The surface this antibody covered was a mostly helical face of a DUF4248 domain-containing protein from Prevotellaceae. It mixed acidic and basic side chains with a broad patch of aromatic rings and prolines. All the structures and binding outcomes described here were computed; none was measured in a lab. Residues are numbered straight along each chain, not by an antibody scheme.

Target sequence: MNVTKQHFVERRVMSKQELAHLYCPHSRSKGHAARDEFMDWVKRCTPLYVKLQELGYKPSLHSFTPKMVDYIFYYLGEPDGVGI

Starting antibody, heavy and light chains: VH: QVQLQESGPGLVKPSETLSLTCTVSGGDSISSNYEWGWIRQPPGKGLEWIGSIHNRRRAFYNPSLKSRVTISVDTSKNQFSLKMNSMTAADTAVYYCARMPRGPDLDEDGRRKDDDDYWGQGTLVTVSS VL: QSALTQPPSVSGAPGQRVAISCTGSSASVRSLIGVHWYQQLPRTAPKLLIYGNSERLSGVPDRFSGSQSGTSASLVITGLQPEDEADYFCQSYSSSRDAWVFGTGTKVTVL

The two are predicted to dock like this:
Amino acid sequence: MNVTKQHFVERRVMSKQELAHLYCPHSRSKGHAARDEFMDWVKRCTPLYVKLQELGYKPSLHSFTPKMVDYIFYYLGEPDGVGI
Amino acid sequence: QVQLQESGPGLVKPSETLSLTCTVSGGDSISSNYEWGWIRQPPGKGLEWIGSIHNRRRAFYNPSLKSRVTISVDTSKNQFSLKMNSMTAADTAVYYCARMPRGPDLDEDGRRKDDDDYWGQGTLVTVSS
Amino acid sequence: QSALTQPPSVSGAPGQRVAISCTGSSASVRSLIGVHWYQQLPRTAPKLLIYGNSERLSGVPDRFSGSQSGTSASLVITGLQPEDEADYFCQSYSSSRDAWVFGTGTKVTVL
Repeated sequence: MNVTKQHFVERRVMSKQELAHLYCPHSRSKGHAARDEFMDWVKRCTPLYVKLQELGYKPSLHSFTPKMVDYIFYYLGEPDGVGI
Repeated sequence: QVQLQESGPGLVKPSETLSLTCTVSGGDSISSNYEWGWIRQPPGKGLEWIGSIHNRRRAFYNPSLKSRVTISVDTSKNQFSLKMNSMTAADTAVYYCARMPRGPDLDEDGRRKDDDDYWGQGTLVTVSS
Repeated sequence: QSALTQPPSVSGAPGQRVAISCTGSSASVRSLIGVHWYQQLPRTAPKLLIYGNSERLSGVPDRFSGSQSGTSASLVITGLQPEDEADYFCQSYSSSRDAWVFGTGTKVTVL
């Protein structure tokens, strides 16, 4: 029986751009396109977005704390390279 | 244009399980980046959110109903469904499925704001013996 | 139960201004999600007018406006028209209840 392996991404400080590359790997536009797409997923997941706000998220932040990243991975699913 | 349509029985006996399905048509995939929700309204009364599912993976529920509610997705039929156990007369209501709006765009990067909602026409579910 | 509180009814003559308050906890009303406003015509589904406190959907007349201050949000209709006669509901996300919460509803009557 084959052992199922899972890809783990460390819950560390991560920028919006880093997370966008993990969740939206097929975004081809330069600049903000992948970040915009990723943040749309975050904002449309209401319990996630409200939790981030409680943890200190503000729109002006460019990076997430490890605890915020943990919640992002919980609500959006572990990043697996396929994209969301 | 996106359309949502509820289907399921209009009459349910006390203690039985309600099963409703929402079919999404008109271009959007149930797997797209939206929150897909169930909301109910007792006749002549206000709206109560039952639960939602986001990105076809994670459902979240009104805690007052969580113990008896399940929301699921069938991507092959572009549908999402509600099951509610242990129905009582207090559960008589019009049940709506909806694509929920998102919050405003407040990023420093000047991101565009966009939002809209779509609702099914609603289906009356009566709980009566 | 612990809904956002709205007045049960307001009325005005055509052309007048009416305002509908929506009062809840500061966490609900002040969230980055903001307060959404819906119009519900008789025997129809609700339809979004305003999201995020003040953002009007495309196609919604500019006589509808929304704002938020303190623990309260407000929907204002200026230049009231007969077709504005409907029920109006606010909505916000309550982190304390972990749920979307709708207001108690306000019936607008055009005299």

In the starting model, the first two heavy-chain loops lay over target Trp41, Arg44 and Cys45 and reached Tyr74 and Tyr75. The third heavy-chain loop was rich in charge: Arg102 paired with target Asp40, while Asp105 and Asp107 paired with target Lys43. The light chain covered Thr46, Pro47, Tyr49, Val50 and Gln53, mainly with Leu32, Ile33, Tyr93 and Trp100. This was the first baseline.

## Mutant 1: heavy-chain Ser32→Arg and Glu108→Asp

Ser32, in the first heavy-chain loop, only grazed target Trp41. Glu108, in the third, had no lasting contact.

The Ser32→Arg, Glu108→Asp mutant was predicted to show unchanged binding, so the baseline stayed put. Arg32 found no stable partner, and Asp108 sat near target Asp36, another acid. Two negative charges offer no attraction, which may be why the second change brought no gain.

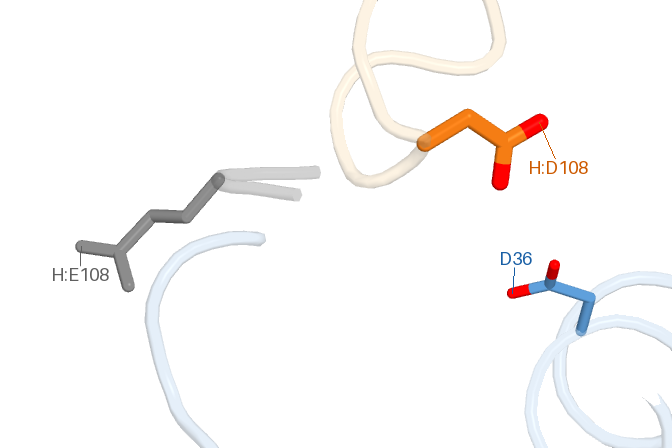
Close-up of heavy-chain Glu108→Asp near target Asp36, with the old side chain gray, the new one orange, the target residue blue, and the old binder laid onto the new pose. Throughout, dashed lines are the polar contacts of just the one model drawn; the discussion ignores those that don't recur across predictions.

## Mutant 2: heavy-chain Asn33→Arg and Gly103→Met

Asn33, in the first loop, hydrogen-bonded to the backbone of target Asp40 and packed against Trp41 and Arg44. Gly103, in the third loop, had no lasting contact.

With both changes in place, the binder was predicted to bind the target as before, and neither was kept. Arg33 formed a salt bridge with Asp40 but also sat close to Arg44, a like charge. Met103 reached Thr46. The binder shifted, and heavy-chain His54 lost its packing on Trp41. The new attraction was probably offset by such losses.

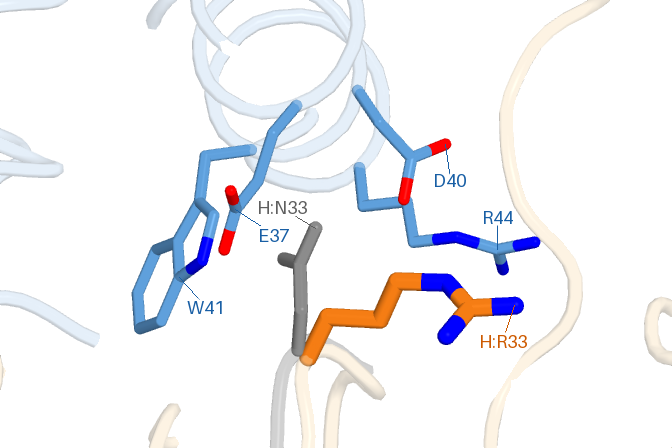
Close-up of heavy-chain Asn33→Arg with target Glu37, Asp40, Trp41 and Arg44.

## Mutant 3: heavy-chain Glu35→Asn, light-chain Ile33→Ser and Tyr93→Ser

Heavy-chain Glu35 hydrogen-bonded to target Thr46. Light-chain Ile33 packed on Thr46, Tyr49 and Val50, and light-chain Tyr93 on Thr46, Pro47 and Val50.

In this mutant, predicted recognition of the target was far poorer than in the baseline, which remained unchanged. The model could not settle on a reliable placement, so no new contacts can be read from it. Two serines replaced large, mostly nonpolar side chains, and that loss of greasy surface is a plausible cause. The share owed to each change is unknown.

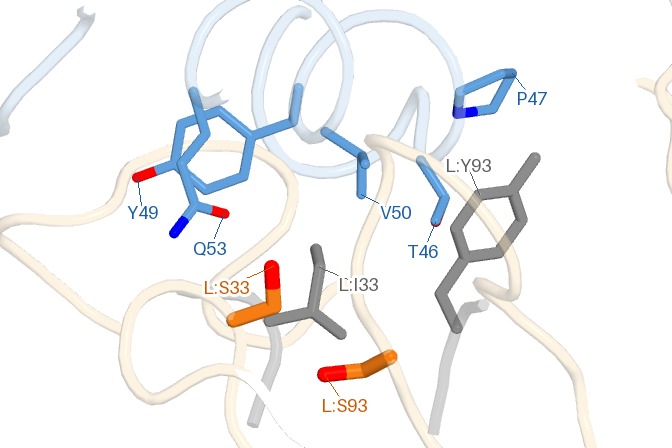
Close-up of light-chain Tyr93→Ser and Ile33→Ser with target Thr46, Pro47, Tyr49, Val50 and Gln53, the mutant laid onto the earlier design's pose.

## Mutant 4: heavy-chain His54→Phe and Gly103→Met, light-chain Leu32→Lys

His54, in the second heavy-chain loop, hydrogen-bonded to the backbone of target Trp41 and packed on Trp41, Arg44 and Cys45. Gly103 was still without a partner. Light-chain Leu32 packed on Tyr49, Gln53 and Tyr57.

The triple mutant was thought to leave this binder just as able to bind the target, so the baseline held. Phe54 kept Arg44 and Cys45, Met103 packed on Thr46 and Tyr49, and Lys32 kept only Gln53. The pose moved, and heavy-chain Leu106 left Pro59. Gains and losses in nonpolar contact may have roughly cancelled.

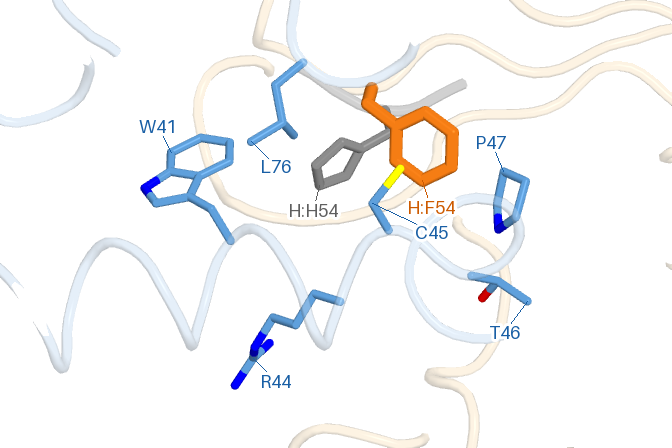
Close-up of heavy-chain His54→Phe with target Trp41, Arg44, Cys45, Thr46, Pro47 and Leu76.

## Mutant 5: heavy-chain Ser32→Arg and His54→Phe, light-chain Leu32→Lys

The baseline residues were those already described: Ser32 grazing Trp41, His54 on Trp41, Arg44 and Cys45, and light-chain Leu32 on Tyr49, Gln53 and Tyr57.

This mutant was predicted to show better binding, and all three changes were carried forward as the new baseline. Phe54 now packed on Cys45 and Pro47, while Lys32 kept Gln53 and Arg32 had no steady contact. The backbone of heavy-chain Gly103 bonded to that of target Lys43, and the backbone of Pro104 bonded to Tyr49. Phenylalanine's nonpolar ring probably suited Pro47, but no single change can claim the gain.

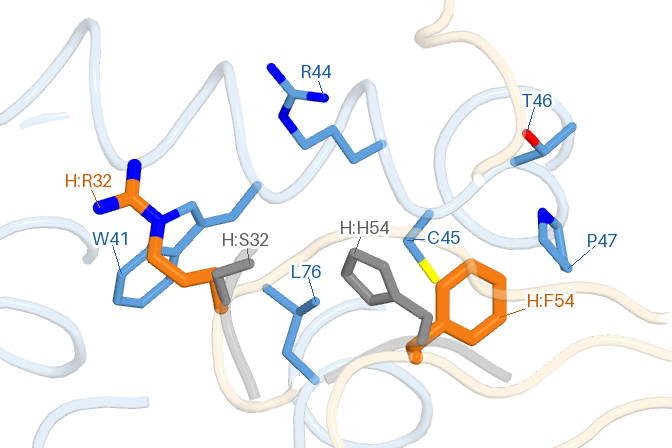
Close-up of heavy-chain His54→Phe and Ser32→Arg with target Trp41, Arg44, Cys45, Thr46, Pro47 and Leu76.

## Mutant 6: heavy-chain Tyr34→Asp and Asp105→Gln

Tyr34, in the first loop, packed on target Arg44. Asp105, in the third, made a salt bridge with Lys43.

With these changes, the binder was predicted to bind the target as before, and the baseline was retained. Asp34 formed a salt bridge with Arg44, and Gln105 hydrogen-bonded to the same residue. The pose shifted, however, and heavy-chain Arg102 lost its salt bridge with Asp40. One charge pairing may simply have replaced another.

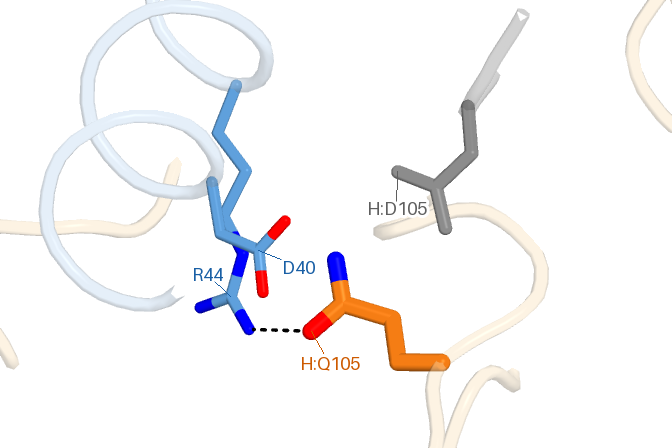
Close-up of heavy-chain Asp105→Gln with target Asp40 and Arg44, the old binder laid onto the new pose.

## Mutant 7: heavy-chain Phe54→Leu, light-chain Trp100→Gln

Phe54 packed on target Cys45 and Pro47. Light-chain Trp100, in the third light-chain loop, packed on Thr46.

In this mutant, predicted recognition was poorer than in the baseline, so neither change was kept. Leu54 touched the same two residues, but Gln100 made only slight contact with Thr46. The backbone bonds from Gly103 and Pro104 also disappeared as the pose shifted. Both replacements gave up an aromatic ring, which may have weakened the packing, though the pair cannot be separated.

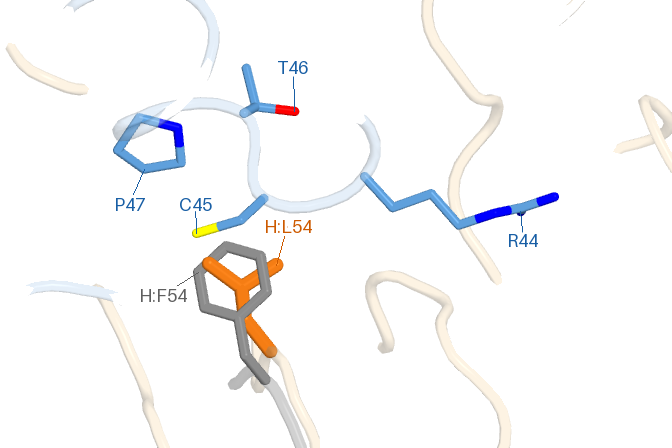
Close-up of heavy-chain Phe54→Leu with target Arg44, Cys45, Thr46 and Pro47.

## Mutant 8: heavy-chain Asn33→Arg and Arg58→Leu

In the current baseline, Asn33 packed on target Trp41. Arg58, in the second loop, packed on Tyr74 and hydrogen-bonded to its backbone.

The double mutant was thought to leave this binder better able to bind the target, and both changes joined the baseline. Arg33 packed on Glu37 and Trp41 and formed a salt bridge with Glu37. Leu58 packed on both Tyr74 and Tyr75. The opposite charges at Arg33 and Glu37 offer a likely reason, but Leu58 may have contributed just as much.

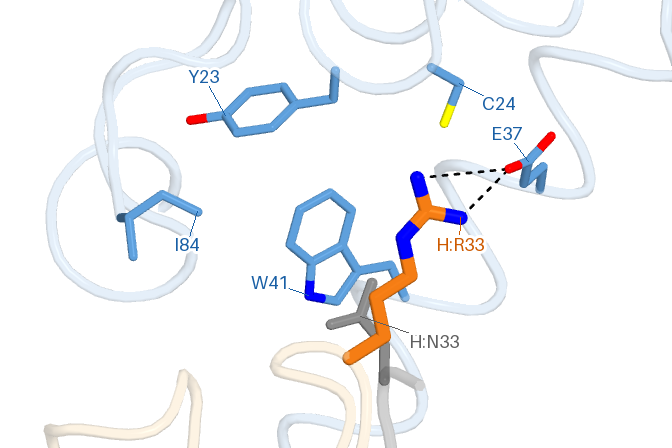
Close-up of heavy-chain Asn33→Arg with target Tyr23, Cys24, Glu37, Trp41 and Ile84.

## Mutant 9: heavy-chain Leu106→Glu, light-chain Ser94→Asp

Leu106, in the third heavy-chain loop, packed on target Tyr49, Gln53 and Pro59. Light-chain Ser94 had no steady contact.

This mutant was predicted to show poorer binding, and the baseline was unchanged. Glu106 lost all three partners and only brushed Lys43, while Asp94 still touched nothing steadily. Light-chain Lys32 also let go of Val50 and Glu54. A charged side chain probably suited the Tyr49 and Pro59 surface less well than leucine did.

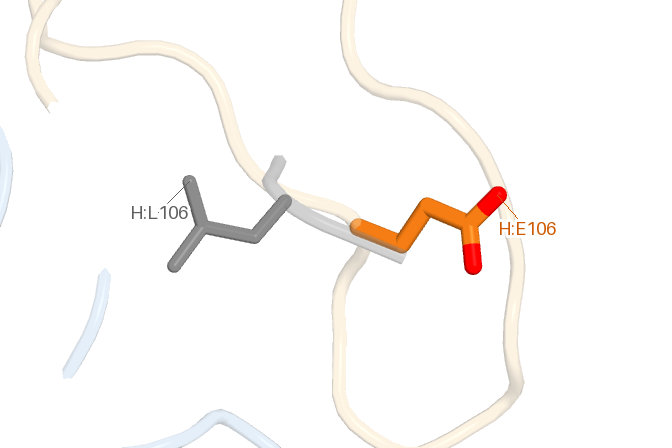
Close-up of heavy-chain Leu106→Glu, the old binder laid onto the new pose, with no target residue close enough to be drawn.

## Mutant 10: heavy-chain Leu58→Val, Phe60→Met and Pro104→Asn

Leu58 packed on target Tyr74 and Tyr75, and Phe60, also in the second loop, packed on Pro47. Pro104 used its backbone to bond with Tyr49.

With the three changes made, the binder was predicted to bind the target less readily, so none was carried forward. Val58 kept only Tyr75, Met60 stayed on Pro47, and Asn104 had no steady contact. Valine's shorter side chain could explain the lost reach to Tyr74, but the drop cannot be pinned on one position.

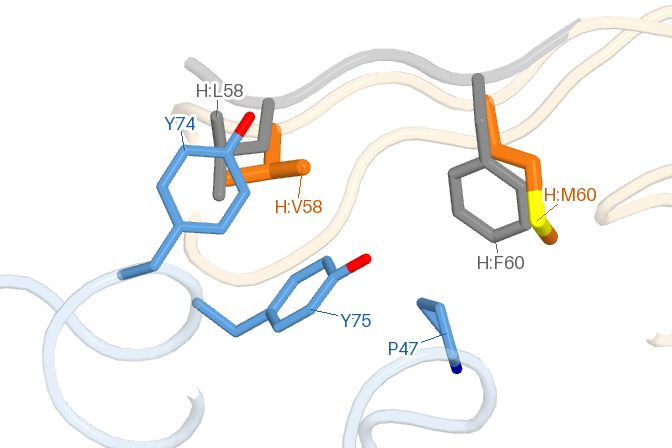
Close-up of heavy-chain Leu58→Val and Phe60→Met with target Pro47, Tyr74 and Tyr75.

## Mutant 11: heavy-chain Arg56→Gly and Gly103→Met

Arg56, in the second loop, had no steady contact. Gly103 now held a backbone-to-backbone hydrogen bond with target Lys43.

In this mutant, predicted recognition of the target was poorer than in the baseline, which stayed as it was. Met103 packed on Lys43 and Tyr49, but its backbone bond was gone. So were Pro104's bond to Tyr49 and Leu106's packing on Gln53 and Pro59. The bulkier side chain may have disturbed this stretch of loop, although Arg56→Gly was not tested separately.

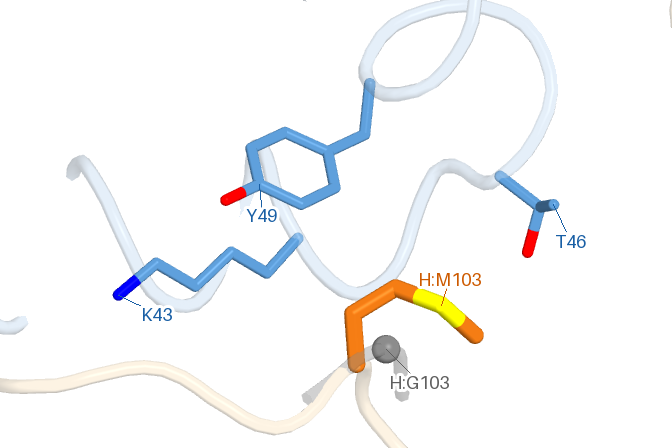
Close-up of heavy-chain Gly103→Met with target Lys43, Thr46 and Tyr49.

## Mutant 12: heavy-chain Glu35→Leu and Glu108→Asp

Glu35 made only slight contact with target Arg44 and Thr46, and Glu108 none that lasted.

The double mutant was thought to leave this binder just as able to bind the target, and the baseline was kept. Leu35 brushed Arg44, Thr46 and Pro47, while Asp108 remained without a partner. Since neither position was closely engaged before or after, there was probably little to win or lose.

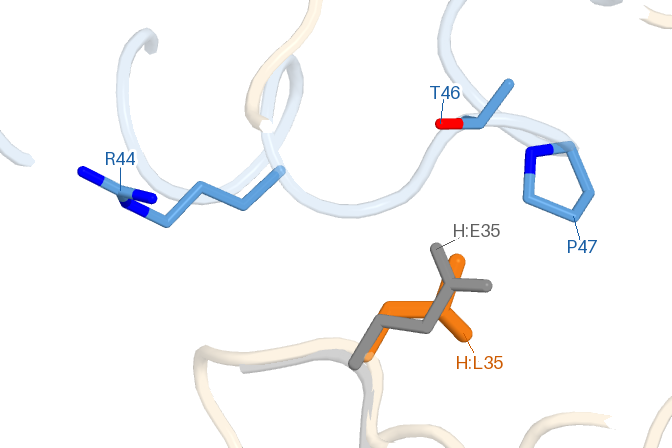
Close-up of heavy-chain Glu35→Leu with target Arg44, Thr46 and Pro47.

## Mutant 13: heavy-chain Asp115→Glu, light-chain Asp98→Glu and Trp100→Phe

Heavy-chain Asp115 and light-chain Asp98 had no steady contacts. Light-chain Trp100 packed on target Thr46.

This mutant was predicted to show unchanged binding, so nothing was added to the baseline. Phe100 still packed on Thr46, and both glutamates remained unpartnered. Keeping an aromatic ring at position 100 probably preserved that contact, even though light-chain Ile33 and Tyr93 rearranged nearby.

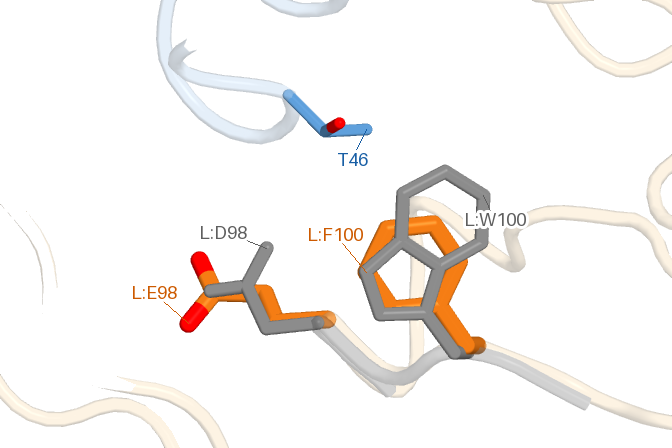
Close-up of light-chain Trp100→Phe and Asp98→Glu with target Thr46.

## Mutant 14: heavy-chain Arg32→Met, Arg33→Met and Pro104→Val

Arg32 now packed on target Trp41. Arg33 packed on Trp41 and Glu37 and held the salt bridge with Glu37. Pro104 had its backbone bond to Tyr49.

With these changes, the binder was predicted to bind the target less readily, and the baseline stood. Met33 kept Trp41 but not Glu37, Met32 had no steady contact, and Val104 only skimmed Tyr49. Uncharged methionine cannot form a salt bridge with Glu37, a likely part of the loss.

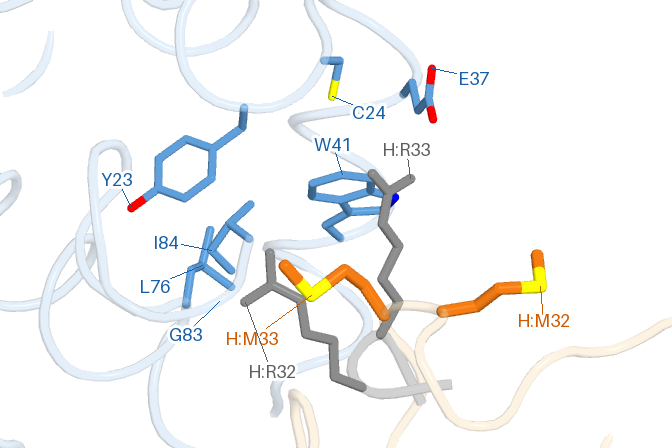
Close-up of heavy-chain Arg33→Met and Arg32→Met with target Tyr23, Cys24, Glu37, Trp41, Leu76, Gly83 and Ile84.

## Mutant 15: heavy-chain Gly103→Met, light-chain Trp100→Phe

Gly103 held its backbone bond to target Lys43, and light-chain Trp100 packed on Thr46.

In this mutant, predicted recognition was poorer than in the baseline, and neither change was kept. Met103 retained the backbone bond and added Thr46, while Phe100 stayed on Thr46. Yet Pro104's bond to Tyr49 and Leu106's packing on Gln53 were lost. Methionine's added bulk may again have disturbed its neighbours.

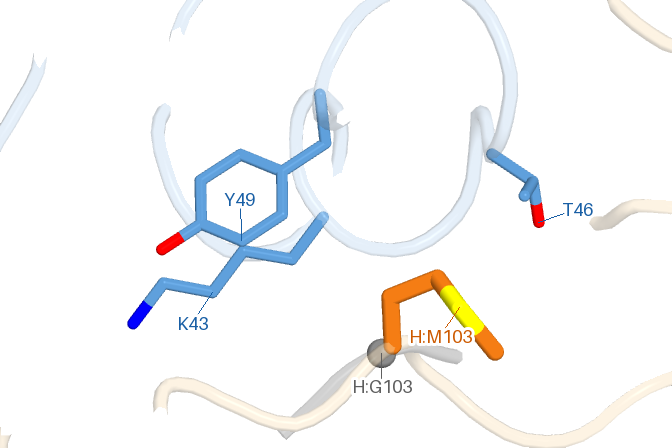
Close-up of heavy-chain Gly103→Met with target Lys43, Thr46 and Tyr49.

## The best design and what this target wants

The best design was the baseline set by mutant 8. It carried heavy-chain Ser32→Arg, Asn33→Arg, His54→Phe and Arg58→Leu, plus light-chain Leu32→Lys. It was predicted to bind far better than the start, with moderate confidence in the modelled interface.

Final antibody, heavy and light chains: VH: QVQLQESGPGLVKPSETLSLTCTVSGGDSISRRYEWGWIRQPPGKGLEWIGSIFNRRLAFYNPSLKSRVTISVDTSKNQFSLKMNSMTAADTAVYYCARMPRGPDLDEDGRRKDDDDYWGQGTLVTVSS VL: QSALTQPPSVSGAPGQRVAISCTGSSASVRSKIGVHWYQQLPRTAPKLLIYGNSERLSGVPDRFSGSQSGTSASLVITGLQPEDEADYFCQSYSSSRDAWVFGTGTKVTVL

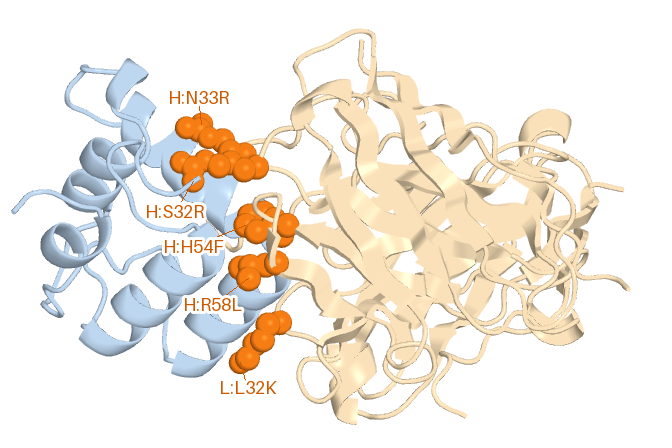
The whole final complex, with the target pale blue, the binder pale orange, and the side chains that differ from the start shown as orange spheres.

The predictions favored a long, positively charged side chain at heavy-chain 33, where it could meet target Glu37 while lying on Trp41. Arginine there was neutral in the first pose, so the benefit seemed to depend on its surroundings. At heavy-chain 54 they leaned towards phenylalanine over leucine, and at 58 towards leucine over valine, though other changes came along each time.

Heavy-chain 106 seemed to need a nonpolar side chain against Tyr49 and Pro59; an acid was a poor fit. Glycine was the safer choice at 103 once the loop backbone had bonded to the target, because methionine went with poorer predictions in both later tests. On the light chain, the models favored keeping Ile33 and Tyr93 as nonpolar cover for Thr46, Pro47, Tyr49 and Val50, and an aromatic ring at 100. Lysine at light-chain 32 was compatible with the best design, near Glu54, but its own effect was never isolated.

Heavy-chain 34, 35, 105 and 108 looked more forgiving, at least for the neutral swaps tried. What the predictions warned against was trimming the nonpolar light-chain contacts, placing an acid on the Tyr49 and Pro59 patch, and giving up the charge that faced Glu37.